The surface that this binder covers is helical, with the aromatic rings of phenylalanine and tryptophan lying among acidic and other polar side chains. It belongs to a DUF7674 family protein from Gammaproteobacteria, and the sequence used may be one domain of that protein. The binder is a nanobody (VHH), with loops CDR1, CDR2 and CDR3 carried on a framework.

Target sequence: MIVNENCMKLILNKVPEFELAWQAHLEFWGDEKAGLSNDLSEFASYLVDNIETLSIDKRQDIFLFIETCLNEGDESVKDAVATCLLENLLNAVSEGRVDSKLFVNLLGQESKKFCKSWDEFTGVKTPGL

Starting nanobody: EVQVVESGGGLVQPGGSLRLSCAASGFDLSNDGVYLGWYRQAPGNQHERVAIIINPGRTEYPDSVKGRFTISRDNAKNTGYLQMNSLKSEDTAVYYCAALLILEGAKLYWGQGTQVTVSS

Modelled complex:
Amino acid sequence: MIVNENCMKLILNKVPEFELAWQAHLEFWGDEKAGLSNDLSEFASYLVDNIETLSIDKRQDIFLFIETCLNEGDESVKDAVATCLLENLLNAVSEGRVDSKLFVNLLGQESKKFCKSWDEFTGVKTPGL
Amino acid sequence: EVQVVESGGGLVQPGGSLRLSCAASGFDLSNDGVYLGWYRQAPGNQHERVAIIINPGRTEYPDSVKGRFTISRDNAKNTGYLQMNSLKSEDTAVYYCAALLILEGAKLYWGQGTQVTVSS
């Protein structure tokens, strides 16, 4: 079960390259807890900045983990992964900061459903969807 | 059974106002991961988003309606609203409400539409 309390630990285990950005994020928040939404937004920012340099295997691992969260996460994890991670990635595509070809074929079934529904809801077309 | 149903359309003169309602049933608007949007379609045109509301502090409007249209919701009445002011003939369309339920498979539920006609 992926829950609010273990989600970021699992991400750091799969993407150790995120550790430096993660430590800076923790330092920014200091004694305050950022909450899963802010934590996942930080990972989204890392992913946007680094997706072009990540190996295909690492990208596959990341998007498989995202799909696992949408299938096996609790409600807070599912909501935050959808609206703080996938939505931010789609916003970055719309803003021309990410080429959607780098990930659209790596989206699992639940990830793809969210992205298509979000595009329909916002009126934006993500190439490849 | 999840549904949204629009009402409040009609005929109005240019410069007038209308308020559309979007009554939700089968789910609570107050639930986490529930978002509302208003869309319109004139004959021969594609759907155009005119308003979305994700939470009280996060609404989005296209430039064509910004400042004239306001989306809101009343959780106690389980109803969303679109307040349309300073209406123009270009606003004539069928208006649709839609609800996006993230935690219910990210499914988008559409209403049947309500006609708005702005004419002298």

Residues are numbered sequentially along each chain, not by an antibody scheme. Every verdict on binding comes from a predicted interface score, and the structures too are computed rather than measured. Each design is compared with the parent sequence, meaning the best one so far.

## Design 1: position 29

What does phenylalanine in place of Leu29 do in the binder's CDR1?

Prediction: The modelled interface is essentially unchanged. Neither side chain makes steady contact with the target, so the larger ring has no evident partner there. The starting nanobody remains the parent sequence.

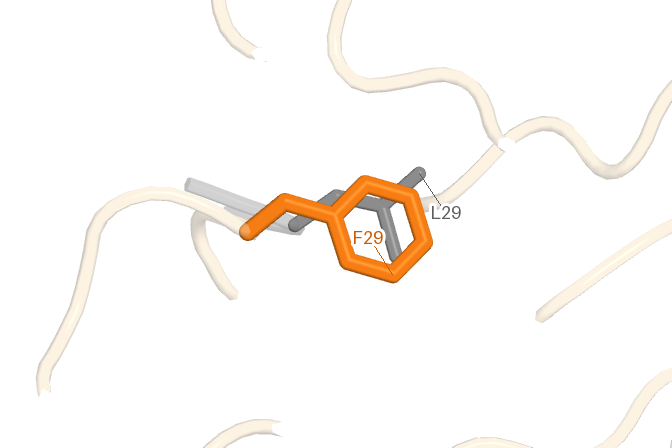
Phenylalanine in place of Leu29, with the old side chain gray and the new one orange; target residues, blue in these close-ups, are too distant to appear here. Here and below, any dashes link polar atoms that lie close in one sampled model; only those that persist from model to model count as bonds in the text.

## Design 2: position 35

How does the binder fare with histidine in place of Tyr35, also in CDR1?

Prediction: The design is inferior by the score. Tyrosine rests against the target's Thr83, Trp118 and Phe121, whereas the histidine variant cannot be placed reliably on the target. A smaller, more polar ring may cover this aromatic patch less well, and Tyr35 stays.

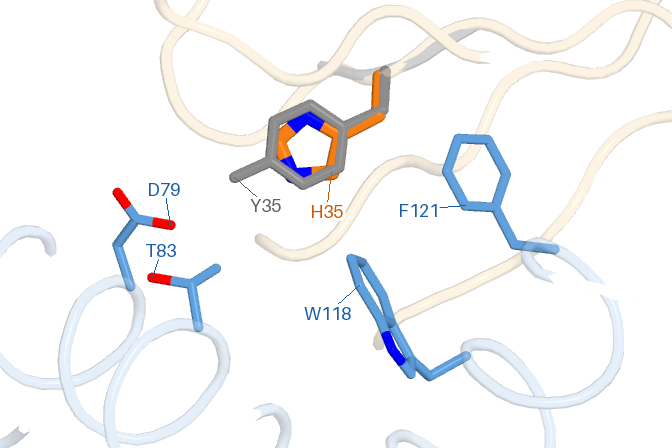
Histidine in place of Tyr35, with the target's Asp79, Thr83, Trp118 and Phe121.

## Design 3: position 37

What follows from leucine in place of Gly37 in CDR1?

Prediction: The modelled interface deteriorates sharply. Glycine only grazes the target's Phe121, and with leucine no dependable binding arrangement emerges. A plausible reading is that the absence of a side chain leaves room for the target's ring, which leucine would crowd. Gly37 is kept.

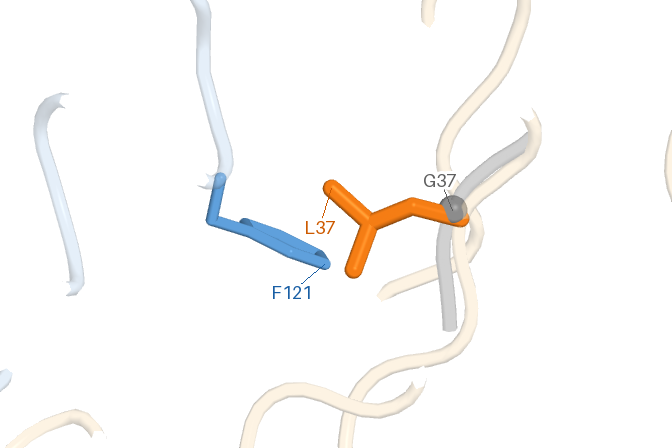
Leucine in place of Gly37, overlaid on the parent's pose beside the target's Phe121.

## Design 4: position 103

In CDR3, what is the effect of phenylalanine in place of Leu103?

Prediction: The predicted effect is negative. Leucine lies against the target's Glu75, Lys78 and Asp79, presumably along the carbon portions of these charged side chains. The variant's position on the target is uncertain, so we can only infer that a broad, rigid ring fits this spot less well. Leu103 stays.

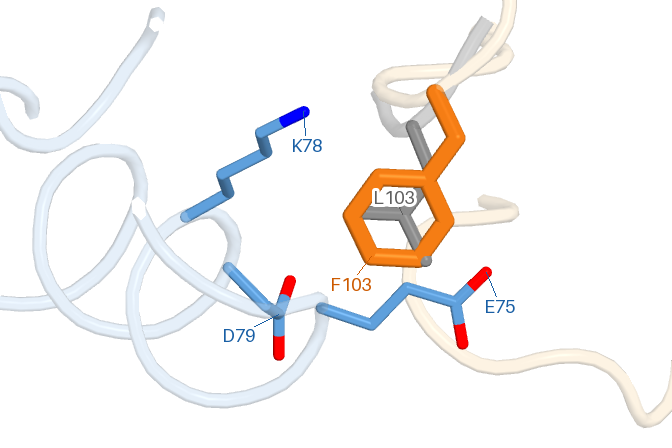
Phenylalanine in place of Leu103, with the target's Glu75, Lys78 and Asp79.

## Design 5: positions 35 and 106

What if histidine in place of Tyr35 comes with serine in place of Ala106 in CDR3?

Prediction: The design is about level with the parent sequence by the score. His35 meets the target's Trp118 and Phe121 but lacks tyrosine's contact with Thr83. Ser106 does what alanine did, touching the target's Phe114 and forming a backbone hydrogen bond to Ser117. Serine appears to offset the cost of histidine alone, though the contacts do not show how. Neither mutation is carried forward.

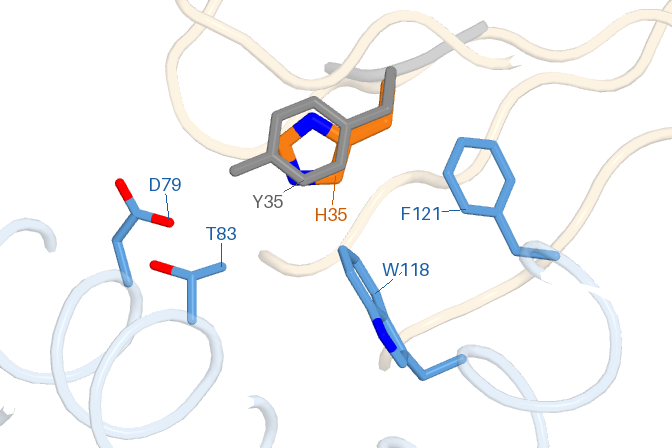
Histidine in place of Tyr35 in design 5, with the target's Asp79, Thr83, Trp118 and Phe121.

## Design 6: positions 35 and 106 again

And what if histidine in place of Tyr35 comes with glycine in place of Ala106?

Prediction: The design is far inferior by the score. The parent's contacts, from Tyr35 to the aromatic patch and from Ala106 to the target's Phe114 and Ser117, give way to a complex too uncertain to interpret. The drop is larger than with histidine alone, perhaps because glycine removes the side chain facing Phe114 and loosens the loop. Both mutations are dropped.

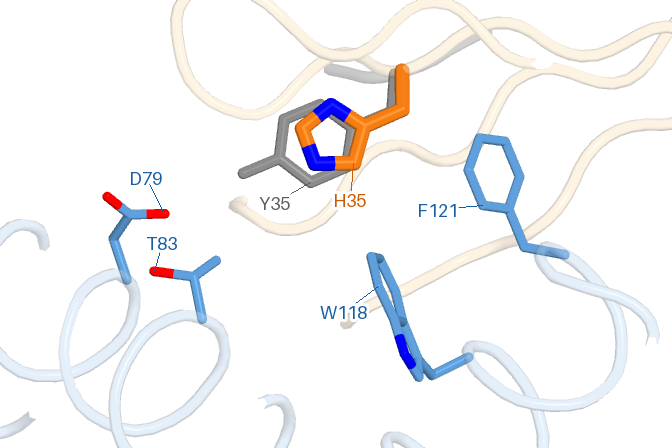
Histidine in place of Tyr35 in design 6, with the target's Asp79, Thr83, Trp118 and Phe121.

## Design 7: positions 58 and 100

What comes of glycine in place of Arg58 in CDR2, together with threonine in place of Leu100 in CDR3?

Prediction: The predicted effect is strongly negative. In the parent, Arg58 forms a salt bridge with the target's Glu87, and Leu100 sits against Trp118 and Phe121. The variant has no trustworthy placement. Losing the charge pair, shrinking the hydrophobic side chain, or both could be responsible, and this design cannot separate them. The parent sequence stands.

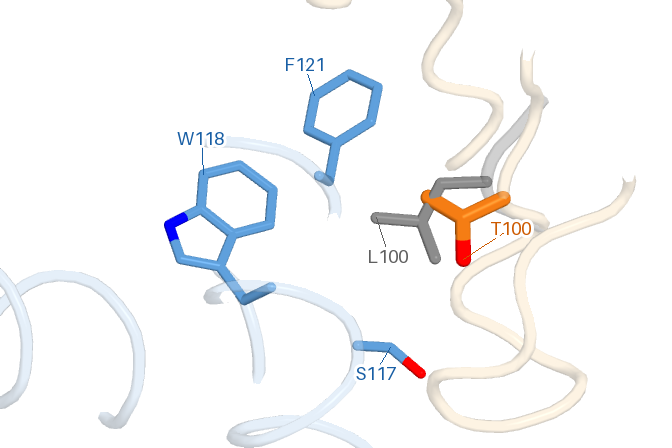
Threonine in place of Leu100, overlaid on the parent's pose with the target's Ser117, Trp118 and Phe121.

## Design 8: position 100

How does glutamate in place of Leu100 perform as a single mutation?

Prediction: The modelled interface deteriorates greatly. Leucine offers a nonpolar surface to the target's Trp118 and Phe121, while the glutamate variant finds no convincing fit. Burying a negative charge against aromatic rings means shedding water with little in return, which is the likely cost here. Leu100 is retained.

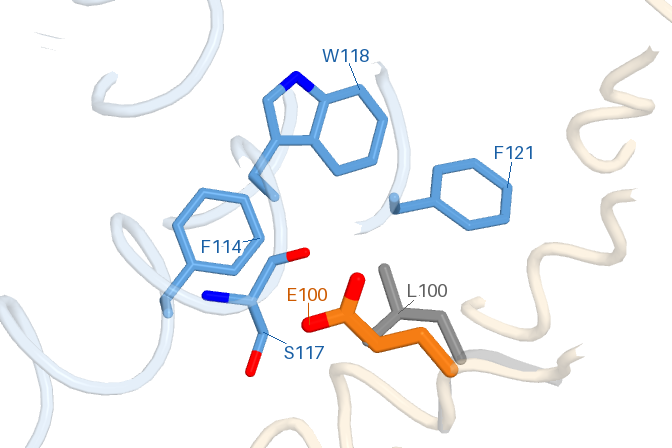
Glutamate in place of Leu100, overlaid on the parent's pose with the target's Phe114, Ser117, Trp118 and Phe121.

## Design 9: position 102

What happens with leucine in place of Ile102, an exchange of isomers in CDR3?

Prediction: The design is inferior by the score. Isoleucine touches the target's Phe114, and leucine keeps that contact while also reaching Asp79 and Ala82. Wider contact is therefore no guarantee of a better prediction. The contacts leave the loss unexplained, although isoleucine's branch at the beta carbon, next to the backbone, may help shape the loop. Leucine is not adopted.

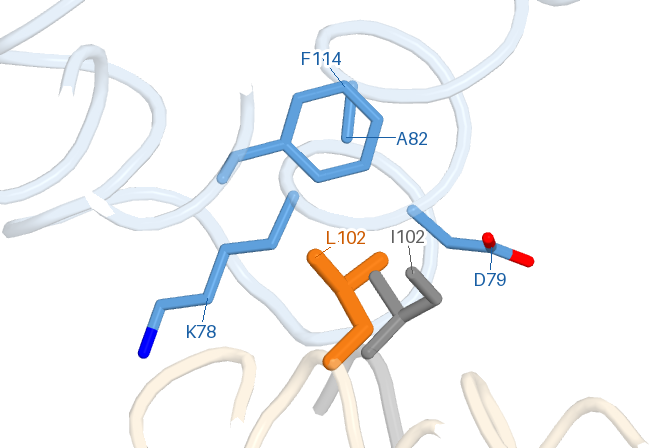
Leucine in place of Ile102, with the target's Lys78, Asp79, Ala82 and Phe114.

## Design 10: position 32

Back in CDR1, what does glycine in place of Asp32 do?

Prediction: The modelled interface improves. Neither residue touches the target consistently, so direct contacts do not account for the gain. Removing a negative charge may ease the approach to an acidic surface, or glycine may let the loop take a more suitable shape. This design, with Gly32, becomes the parent sequence.

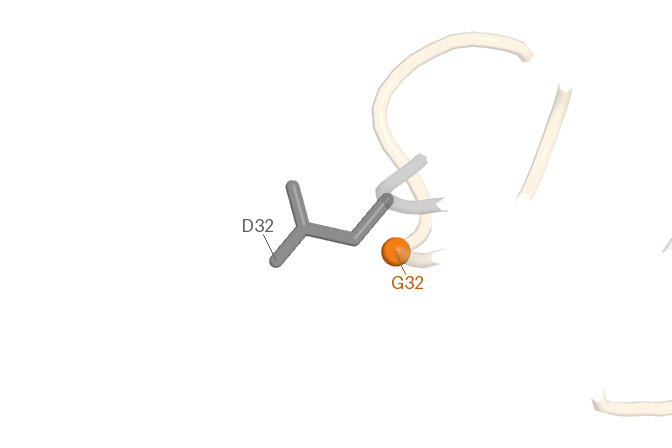
Glycine in place of Asp32, with no target residue near enough to draw.

## Design 11: position 29 revisited

With Gly32 now present, what is the effect of phenylalanine in place of Leu29?

Prediction: The predicted effect is negative. As before, neither leucine nor phenylalanine has a lasting contact with the target, so the cause is not visible at the interface. A mutation that is neutral in one sequence can carry a cost once a nearby residue changes. The parent sequence is unchanged.

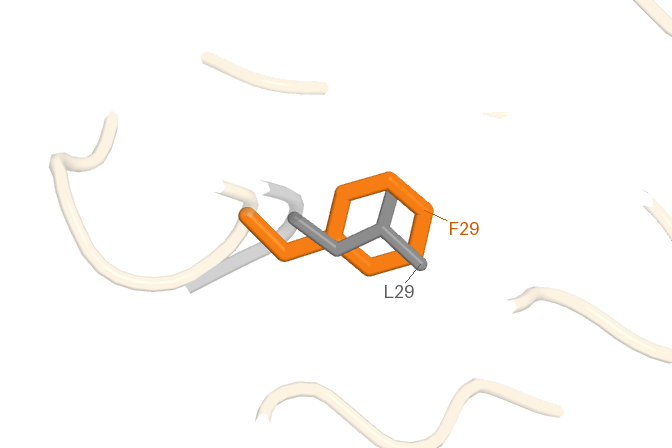
Phenylalanine in place of Leu29 in design 11, with no target residue within drawing range.

## Design 12: positions 29 and 33

What results when phenylalanine in place of Leu29 is joined by serine in place of Gly33, in the same loop?

Prediction: The design is superior by the score. Gly33 only brushes the target's Asp79, whereas Ser33 hydrogen-bonds to it through both backbone and side chain. Phe29 still has no steady target contact.

Elsewhere, the binder's Tyr35 gives up a hydrogen bond it makes to Asp79 in the parent, and instead bonds to and leans on the target's Glu87. The binder's Ile102 gains contact with Asp79, while its Tyr39 and Leu100 lose their packing against the target's Phe121 and Trp118, respectively.

Since Phe29 alone is unfavorable in the same parent, serine is the likely source of the gain, its small hydroxyl suiting a nearby carboxylate. Whether it needs Phe29 is untested. Both mutations enter the parent sequence.

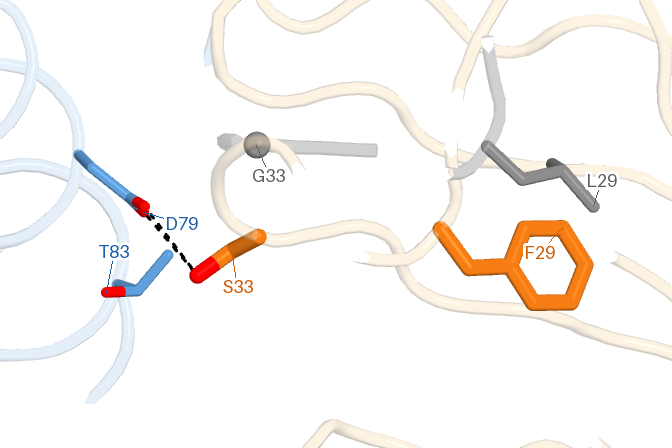
Serine in place of Gly33 and phenylalanine in place of Leu29, with the target's Asp79 and Thr83.

## Design 13: position 33

How does the interface respond to glutamine in place of Ser33?

Prediction: The modelled interface deteriorates severely. Glutamine touches the target's Asp79 but forms none of serine's hydrogen bonds. The binder's Tyr35 also stops packing against Glu87, and its Ile102 leaves Asp79 and Phe114, although its Tyr39 regains packing with Phe121. Glutamine is polar too, but is probably too long to bond at such close range. Ser33 stays.

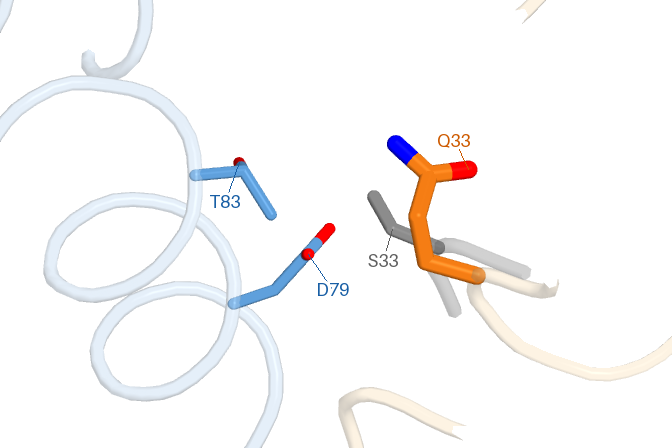
Glutamine in place of Ser33, with the target's Asp79 and Thr83.

## Design 14: position 103 revisited

What does arginine in place of Leu103 do in CDR3?

Prediction: The design is far inferior by the score. In this parent, leucine lies against the target's Glu75 and Asp79. Arginine touches Asp79 and forms a salt bridge with it, but loses Glu75. The binder's Ile102 also loses Phe114, while its Tyr39 gains packing with Phe121. Taken with the phenylalanine result, this suggests that leucine's compact shape matters more here than a complementary charge. Leu103 is kept.

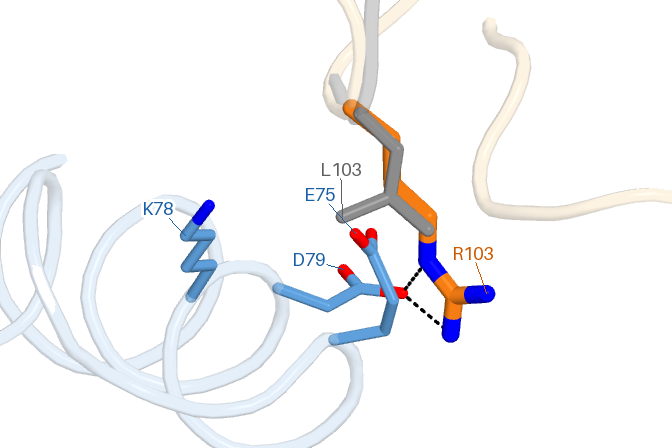
Arginine in place of Leu103, with the target's Glu75, Lys78 and Asp79.

## Design 15: position 102 revisited

What follows from valine in place of Ile102?

Prediction: The predicted effect is positive. Isoleucine in this parent contacts the target's Asp79, Thr83 and Phe114. Valine keeps Asp79 and Thr83 and lets go of Phe114, while the binder's Leu100 gains contact with Ser117 and Trp118. Unlike leucine, valine preserves the beta branch, and its smaller size may let the loop settle closer. Val102 is carried forward.

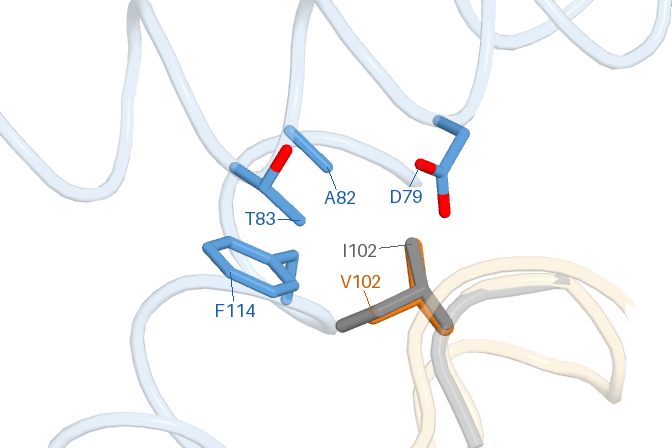
Valine in place of Ile102, with the target's Asp79, Ala82, Thr83 and Phe114.

## What this target wants from a binder

Design 15 is the best overall, combining Phe29, Gly32, Ser33 and Val102. It is far superior to the starting nanobody by the predicted score, and its interface is modelled with confidence.

Final sequence: EVQVVESGGGLVQPGGSLRLSCAASGFDFSNGSVYLGWYRQAPGNQHERVAIIINPGRTEYPDSVKGRFTISRDNAKNTGYLQMNSLKSEDTAVYYCAALLVLEGAKLYWGQGTQVTVSS

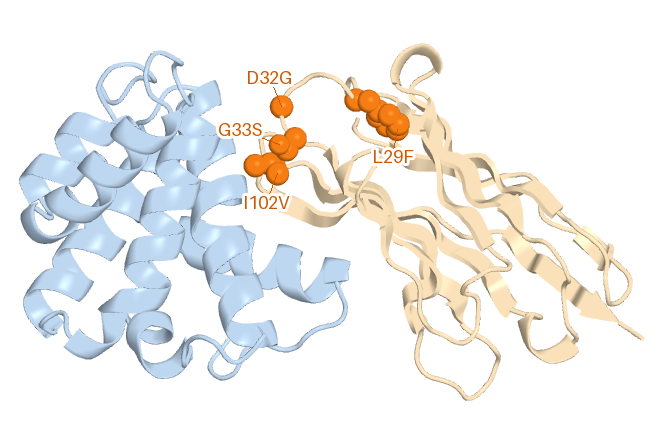
The whole final complex, with the target pale blue, the binder pale orange and the side chains that differ from the start as orange spheres.

The predictions favor aromatic and aliphatic cover for the target's Trp118 and Phe121, supplied by the binder's Tyr35 and Leu100, with Gly37 apparently leaving room. The binder's Ile52, Ile54 and Leu108 add to that cover, while its framework residues Tyr39 and Trp110 hydrogen-bond to the Phe121 backbone and to Glu120, respectively. These supporting positions are untested by mutation.

At the target's acidic residues, the predictions favor well-placed hydrogen bonds and close fit. The binder's short Ser33 bonds to Asp79, and its Tyr35 and Arg58 engage Glu87, though arginine's own contribution is never isolated. CDR3 does best with small, beta-branched valine at 102, leucine at 103 and a small side chain at 106 facing the target's Phe114. Outside the direct contacts, glycine is preferred to aspartate at binder position 32.

In the binder, the predictions argue against bulk at 37, negative charge at 100, a long side chain at 33, leucine at 102, and phenylalanine or arginine at 103. Histidine at 35 breaks even at best, and is especially unfavorable alongside glycine at 106.